User: The target is SixA, a bacterial phosphohistidine phosphatase. Where does this nanobody sit on it?

Target sequence: MKLYLIQHGEAKTKEEDSSRPLTDIGIGNVRRIASYAAKHLNVKPHQIIHSGAARAEQTAQIFMEHLKPAGGMKALEYLSPMDDPEIWAERVSDIKDDLMLVGHLPNIKRITSVLLCGNPDNAIVNFQNGGIVCLSREESGNWVICWVLLPDMID

Starting nanobody: QVQLQESGGGLVQAGGSLRLSCAASGRTDGIFFMGWFRQAPGKEREFVAAISKKGRVIKYVDSVKGRFTISRDNSKNTVYLEMNSLKPEDTAVYYCGADKLDLSPTITLSGYPYWGQGTQVTVSS

The two are predicted to dock like this:
Amino acid sequence: MKLYLIQHGEAKTKEEDSSRPLTDIGIGNVRRIASYAAKHLNVKPHQIIHSGAARAEQTAQIFMEHLKPAGGMKALEYLSPMDDPEIWAERVSDIKDDLMLVGHLPNIKRITSVLLCGNPDNAIVNFQNGGIVCLSREESGNWVICWVLLPDMID
Amino acid sequence: QVQLQESGGGLVQAGGSLRLSCAASGRTDGIFFMGWFRQAPGKEREFVAAISKKGRVIKYVDSVKGRFTISRDNSKNTVYLEMNSLKPEDTAVYYCGADKLDLSPTITLSGYPYWGQGTQVTVSS
Repeated sequence: MKLYLIQHGEAKTKEEDSSRPLTDIGIGNVRRIASYAAKHLNVKPHQIIHSGAARAEQTAQIFMEHLKPAGGMKALEYLSPMDDPEIWAERVSDIKDDLMLVGHLPNIKRITSVLLCGNPDNAIVNFQNGGIVCLSREESGNWVICWVLLPDMID
Repeated sequence: QVQLQESGGGLVQAGGSLRLSCAASGRTDGIFFMGWFRQAPGKEREFVAAISKKGRVIKYVDSVKGRFTISRDNSKNTVYLEMNSLKPEDTAVYYCGADKLDLSPTITLSGYPYWGQGTQVTVSS
């Protein structure tokens, strides 16, 4: 089972726009990442889940347009920045289809740490806005890193 | 369609113990949290305890922590509440609830609360 974890793209500050949508730079970076992932990494999640925040939804929509997952996209709870990482860590252990989650720091970083080492507070993987961390669940139930794709790595 | 059936309520003296059970039946796939809530007369329903499907997440309201223990047997689709050192303020109707994660592509309210009929717990002084 493949799990794709995405930090939303670069977003405006609250002072610029209270709903904090993506910046033009953020949109561009997410489009480049989604295009690369679709063309070169065979990224095929069944479904895209996002936190419901404008910046996460916009990021998810860009991935939706490039990946066209059969299960579509949906907002679900427990992907907000300060949500308990153990909730999604347990959920993804029972899911059989490949899945993409679009969320926020520190939540998705802490989910990654729970999956890889059982401790949400051990920093293992750095995220960038619009980047993808790909994890795989092996038959043993153990999680491993497959790859990391960051906007700074492509042009 | 999830049906929840509570049992184990009753009358007990202060300092005593009870074990509540809640069996889930019907379409139980996708149930993630199961838990206990209580409602005293004239009060709003309050959270007591919850447990995730594999037990990695367990939560209690502070007033019961150390006295109540929640557990889950997935082979029987049943959640238990061991209530020890009971106090008169624990007197309430105890309801079993279930939270369901819906991963379908349709726009739905995430997790419909499913409820049992409730079981009365009365703690006499």

Reply: It covers a mostly helical patch rich in charged residues. In the binder's CDR2, S52, K53, K54 and R56 hydrogen-bond to target E90, while K54, R56 and K59 form salt bridges with target D94, E86 and D84, respectively. Binder F32, F33 and V57 cover target I87, and binder L101 meets target R91. Numbering is sequential along each chain, with no antibody scheme. All structures and outcomes here are computed predictions, plausible but untested by experiment.

User: What does the binder mutation L101K do?

Reply: L101, in CDR3, rests against target R91. The mutant ranks lower than the starting design, which remains the running best. It has no reliable predicted pose, but a likely reason is that lysine replaces a nonpolar contact with a positive charge beside the arginine.

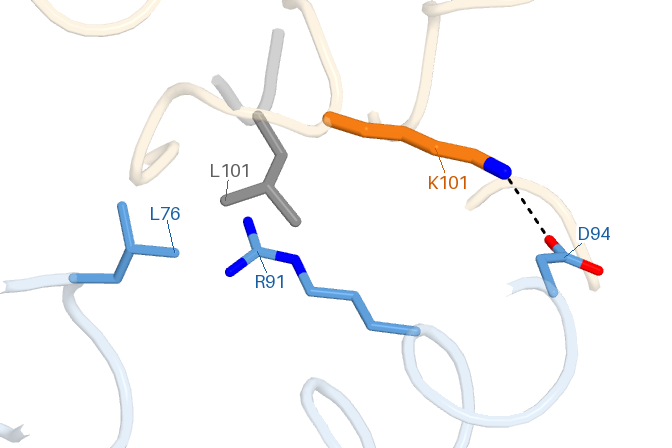
L101K near target L76, R91 and D94, with the old side chain in gray, the new one in orange and target residues in blue. Each close-up shows one of several predicted models, with close polar atoms joined by dashes; the description keeps to bonds found in a majority of the models.

User: What about K54H+P105D?

Reply: Binder K54 makes a backbone hydrogen bond to target E90, lies against it, and pairs with target D94. P105, in CDR3, has no consistent partner. The ranking is essentially unchanged, so neither mutation is kept. H54 retains the E90 contacts and hydrogen-bonds to D94, while D105 only grazes target K74. The hydrogen bond may be standing in for the salt bridge.

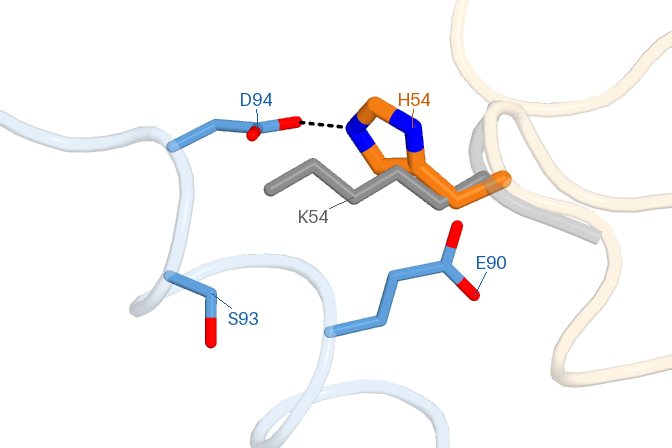
K54H beside target E90, S93 and D94.

User: And K54Y?

Reply: This replaces the same lysine, with its links to target E90 and D94. The mutation is computed to be unfavorable and is dropped. The binder cannot be placed with confidence. Tyrosine may be too bulky to bring its polar group to D94 without disturbing CDR2.

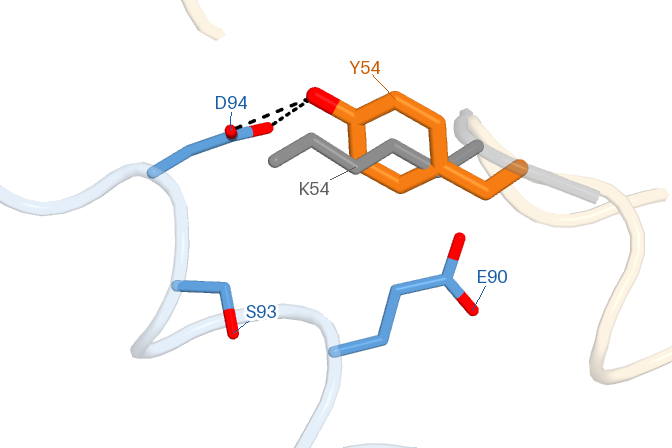
K54Y with target E90, S93 and D94.

User: How does F32R fare?

Reply: F32, in CDR1, lies across target I87, E90 and R91. The mutant is predicted to bind more weakly, so phenylalanine stays. No dependable pose emerges. The ring probably covers the nonpolar parts of those side chains, whereas arginine brings a like charge close to R91.

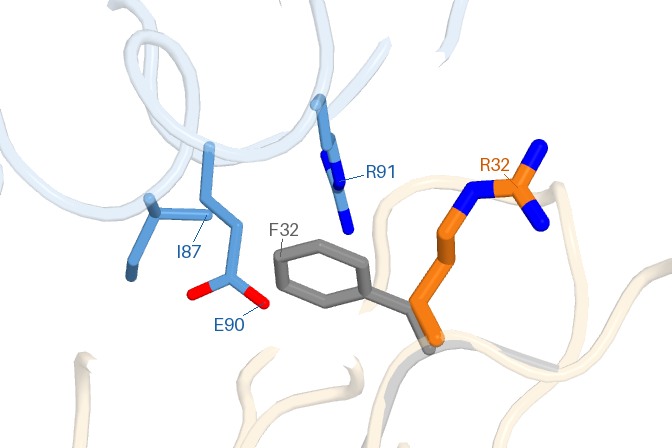
F32R laid onto the earlier design's pose, with target I87, E90 and R91.

User: What happens with F32L+D102G?

Reply: Besides the ring on target I87, E90 and R91, this changes D102 in CDR3, which brushes target K74. The pair is expected to hurt and is set aside. Its contacts are uncertain. Leucine may cover less surface and glycine may loosen the loop, but their effects cannot be separated.

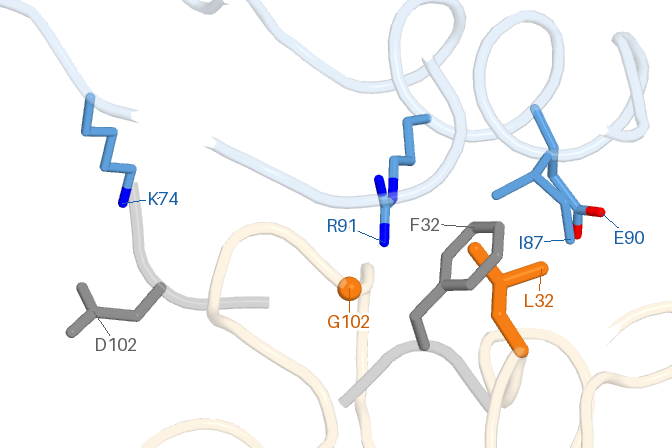
F32L+D102G with target K74, I87, E90 and R91.

User: What about S52T+K54H?

Reply: Binder S52 hydrogen-bonds to target E90, and K54 reaches both E90 and D94. This mutant ranks higher and becomes the running best. T52 keeps the bond to E90, while H54 holds E90 and hydrogen-bonds to D94. Threonine retains the hydroxyl and adds a methyl group that may steady it. Neither mutation appears alone, so the credit belongs to the pair.

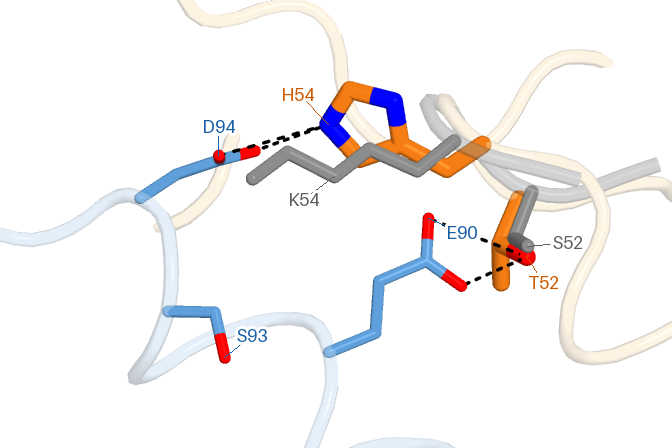
S52T+K54H beside target E90, S93 and D94.

User: On that background, what does T106Y do?

Reply: T106, in CDR3, makes only glancing contact with target E77. The mutation is predicted to stabilize the complex and is carried forward. Y106 lies against target Y78 and forms a backbone hydrogen bond with it. The pose shifts: binder L103 now meets target Y78 and W88, and binder D102 trades a backbone hydrogen bond to target K74 for a salt bridge. The larger ring seems to help seat CDR3 on an aromatic patch.

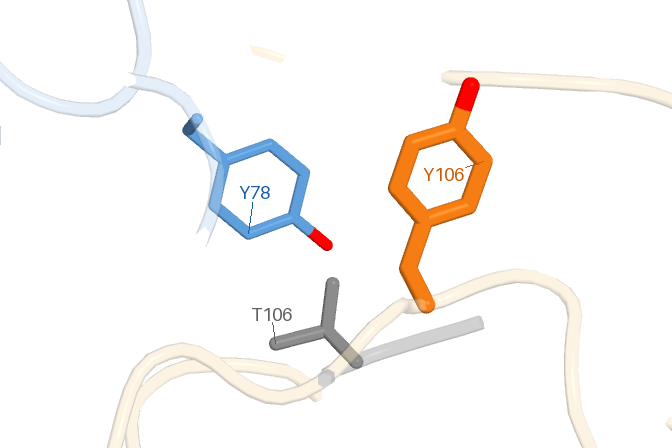
T106Y next to target Y78.

User: And T52V?

Reply: Binder T52 hydrogen-bonds to target E90. The mutant ranks far lower than the running best and is discarded. No trustworthy pose is found. Valine has nearly threonine's shape but lacks its hydroxyl, which points to that hydrogen bond as an anchor.

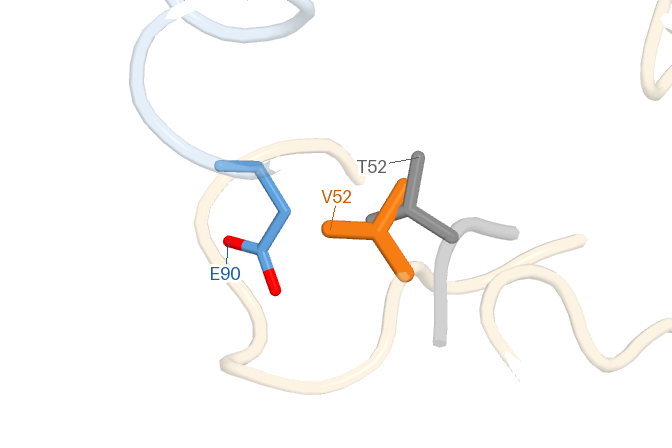
T52V beside target E90.

User: How about F32I?

Reply: In the running best, binder F32 sits against target E90 and R91. Isoleucine is computed to be strongly unfavorable and is not kept. The binder's placement becomes uncertain. Hydrophobicity alone appears insufficient, perhaps because a branched side chain cannot lie along these long residues as a flat ring can.

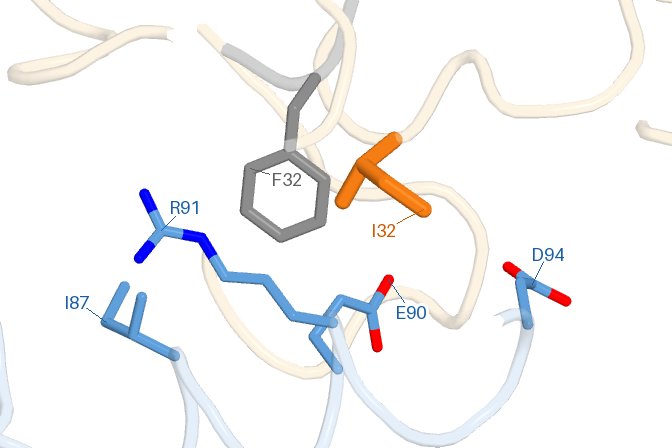
F32I among target I87, E90, R91 and D94.

User: What does T52N do?

Reply: It replaces the threonine that bonds to target E90. The mutant is predicted to bind much more weakly, so T52 stays. There is no reliable pose to inspect. Asparagine can donate hydrogen bonds, but its amide reaches farther than a serine or threonine hydroxyl and probably fits the space poorly.

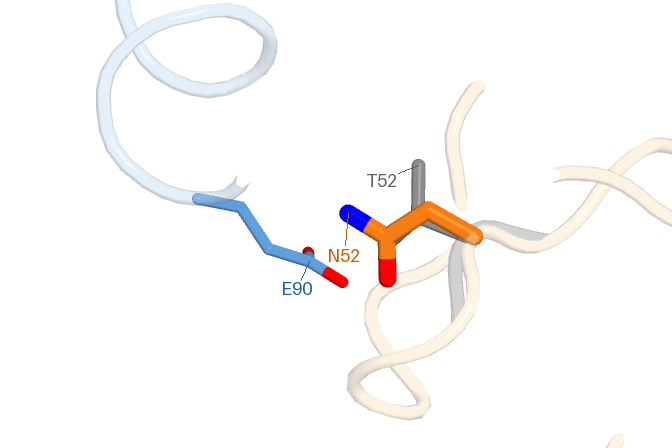
T52N laid onto the earlier design's pose, with target E90.

User: And Y106N?

Reply: Binder Y106 engages target Y78 through packing and a backbone hydrogen bond. The mutation is expected to hurt badly and is dropped. N106 finds no lasting partner, binder L103 loses target Y78 and W88, and binder S104 loses its backbone hydrogen bond to Y78. This suggests that the tyrosine supports a whole stretch of CDR3.

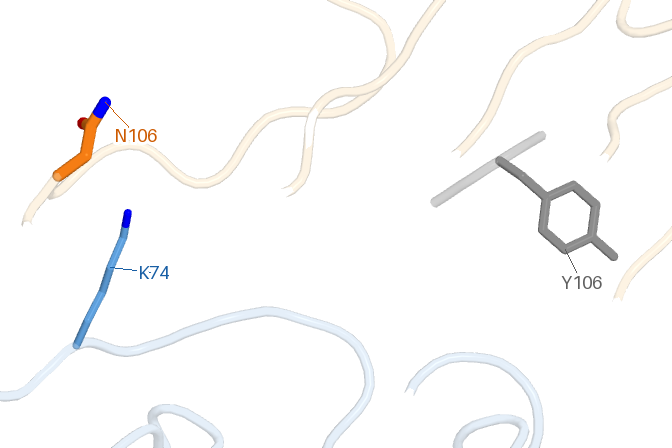
Y106N with target K74, the old binder laid onto the new pose.

User: What does F32R do in the current running best?

Reply: Here it removes the ring from target E90 and R91. It is predicted to destabilize the complex greatly, and F32 is retained. Again the binder has no well-defined pose. The added CDR3 contacts apparently cannot make up for losing the ring and putting a positive charge near R91.

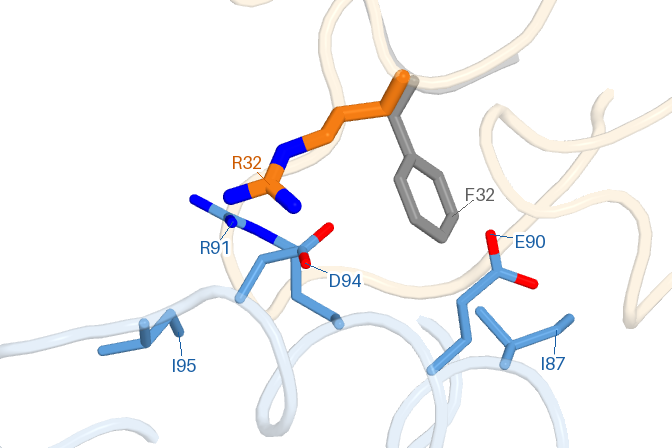
F32R laid onto the earlier design's pose, with target I87, E90, R91, D94 and I95.

User: What about R56H+S104F?

Reply: R56, in CDR2, forms a salt bridge with target E86 and holds target E90 by packing and a backbone hydrogen bond. S104, in CDR3, has a backbone hydrogen bond to target Y78. The mutant ranks far lower, leaving the running best unchanged. H56 keeps the E90 contacts without the salt bridge, while F104 loses the hydrogen bond and only skims target E77 and Y78. The bulky phenylalanine may unseat CDR3, though either mutation could be responsible.

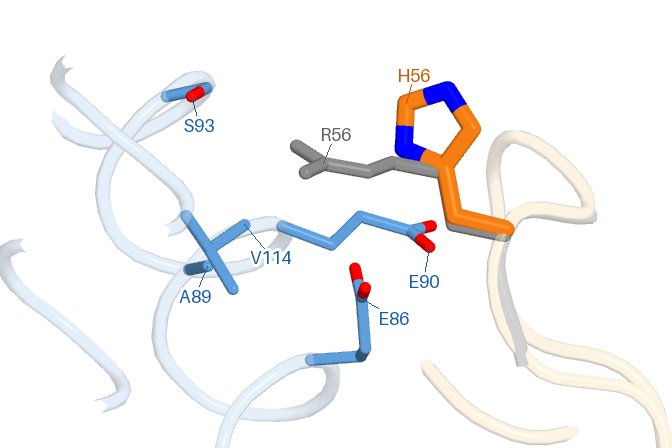
R56H near target E86, A89, E90 and S93.

User: And R56K?

Reply: This replaces the same arginine, which touches target E86 and E90. The mutant is predicted to bind more tightly and becomes the running best. K56 keeps both contacts with E90, and binder T52 now also nestles against that glutamate. The salt bridge to E86 disappears, as does the one between binder D102 and target K74, so neither seems essential. A closer fit around E90 is possible, but the contacts do not fully explain the gain.

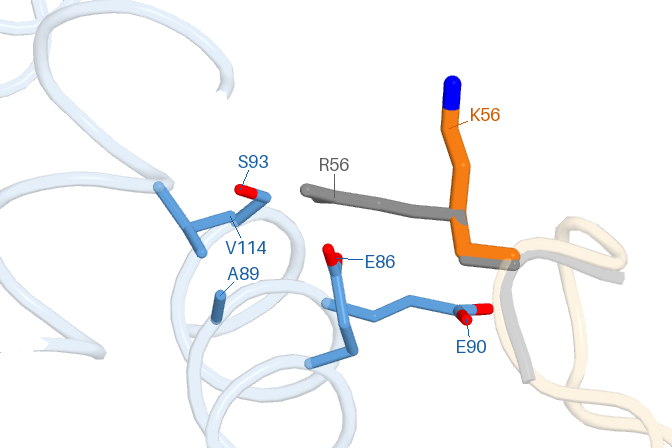
R56K near target E86, A89, E90 and S93.

User: How does H54L+I107T fare?

Reply: Binder H54 touches and hydrogen-bonds to both target E90 and D94, whereas I107, in CDR3, has no regular contact with the target. The pair is computed to be unfavorable and is not kept. L54 retains E90 but loses D94, and T107 also lacks a steady partner. Leucine's inability to bond to the aspartate is a plausible cause, although T107 could affect the loop's shape.

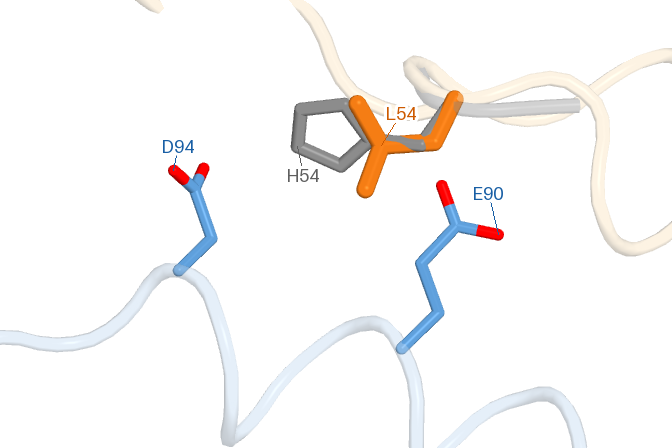
H54L beside target E90 and D94.

User: Which design is best overall?

Reply: The one carrying S52T+K54H+R56K+T106Y. It ranks far higher than the starting nanobody, and its interface is predicted with confidence.

Final sequence: QVQLQESGGGLVQAGGSLRLSCAASGRTDGIFFMGWFRQAPGKEREFVAAITKHGKVIKYVDSVKGRFTISRDNSKNTVYLEMNSLKPEDTAVYYCGADKLDLSPYITLSGYPYWGQGTQVTVSS

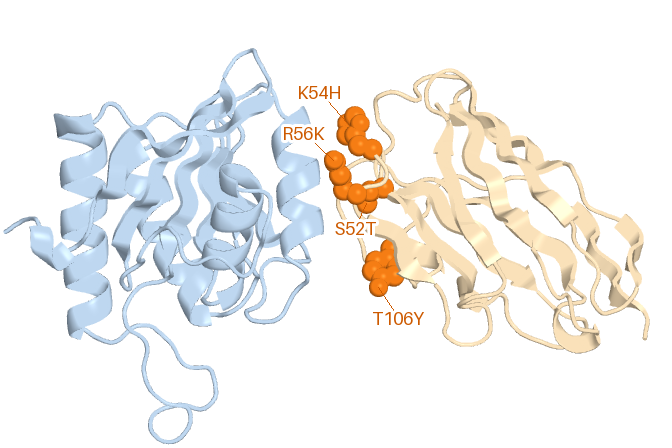
The whole final complex, with the target in pale blue, the binder in pale orange and side chains that differ from the start as orange spheres.

User: What does this target want from a binder?

Reply: The predictions favor a CDR2 gathered around target E90, with backbone hydrogen bonds from binder positions 53, 54 and 56 and a small hydroxyl side chain at 52. They favor histidine or lysine at 54, able to make a polar contact with target D94, and lysine over arginine at 56. Binder K53 and K59 add salt bridges to target D94 and D84.

Around this polar core, they favor phenylalanine at binder position 32 and leucine at 101, both against target R91, while binder F33 and V57 cover target I87. In CDR3, tyrosine is preferred at 106, where it meets target Y78 and appears to hold binder L103 and S104 against the aromatic patch.

They disfavor positive charge at binder positions 32 and 101, aliphatic replacements at 32, loss of the hydroxyl at 52, tyrosine at 54 and a small polar residue at 106. Leucine at 54, histidine at 56 and phenylalanine at 104 are also suspect, though that evidence comes only from paired mutations.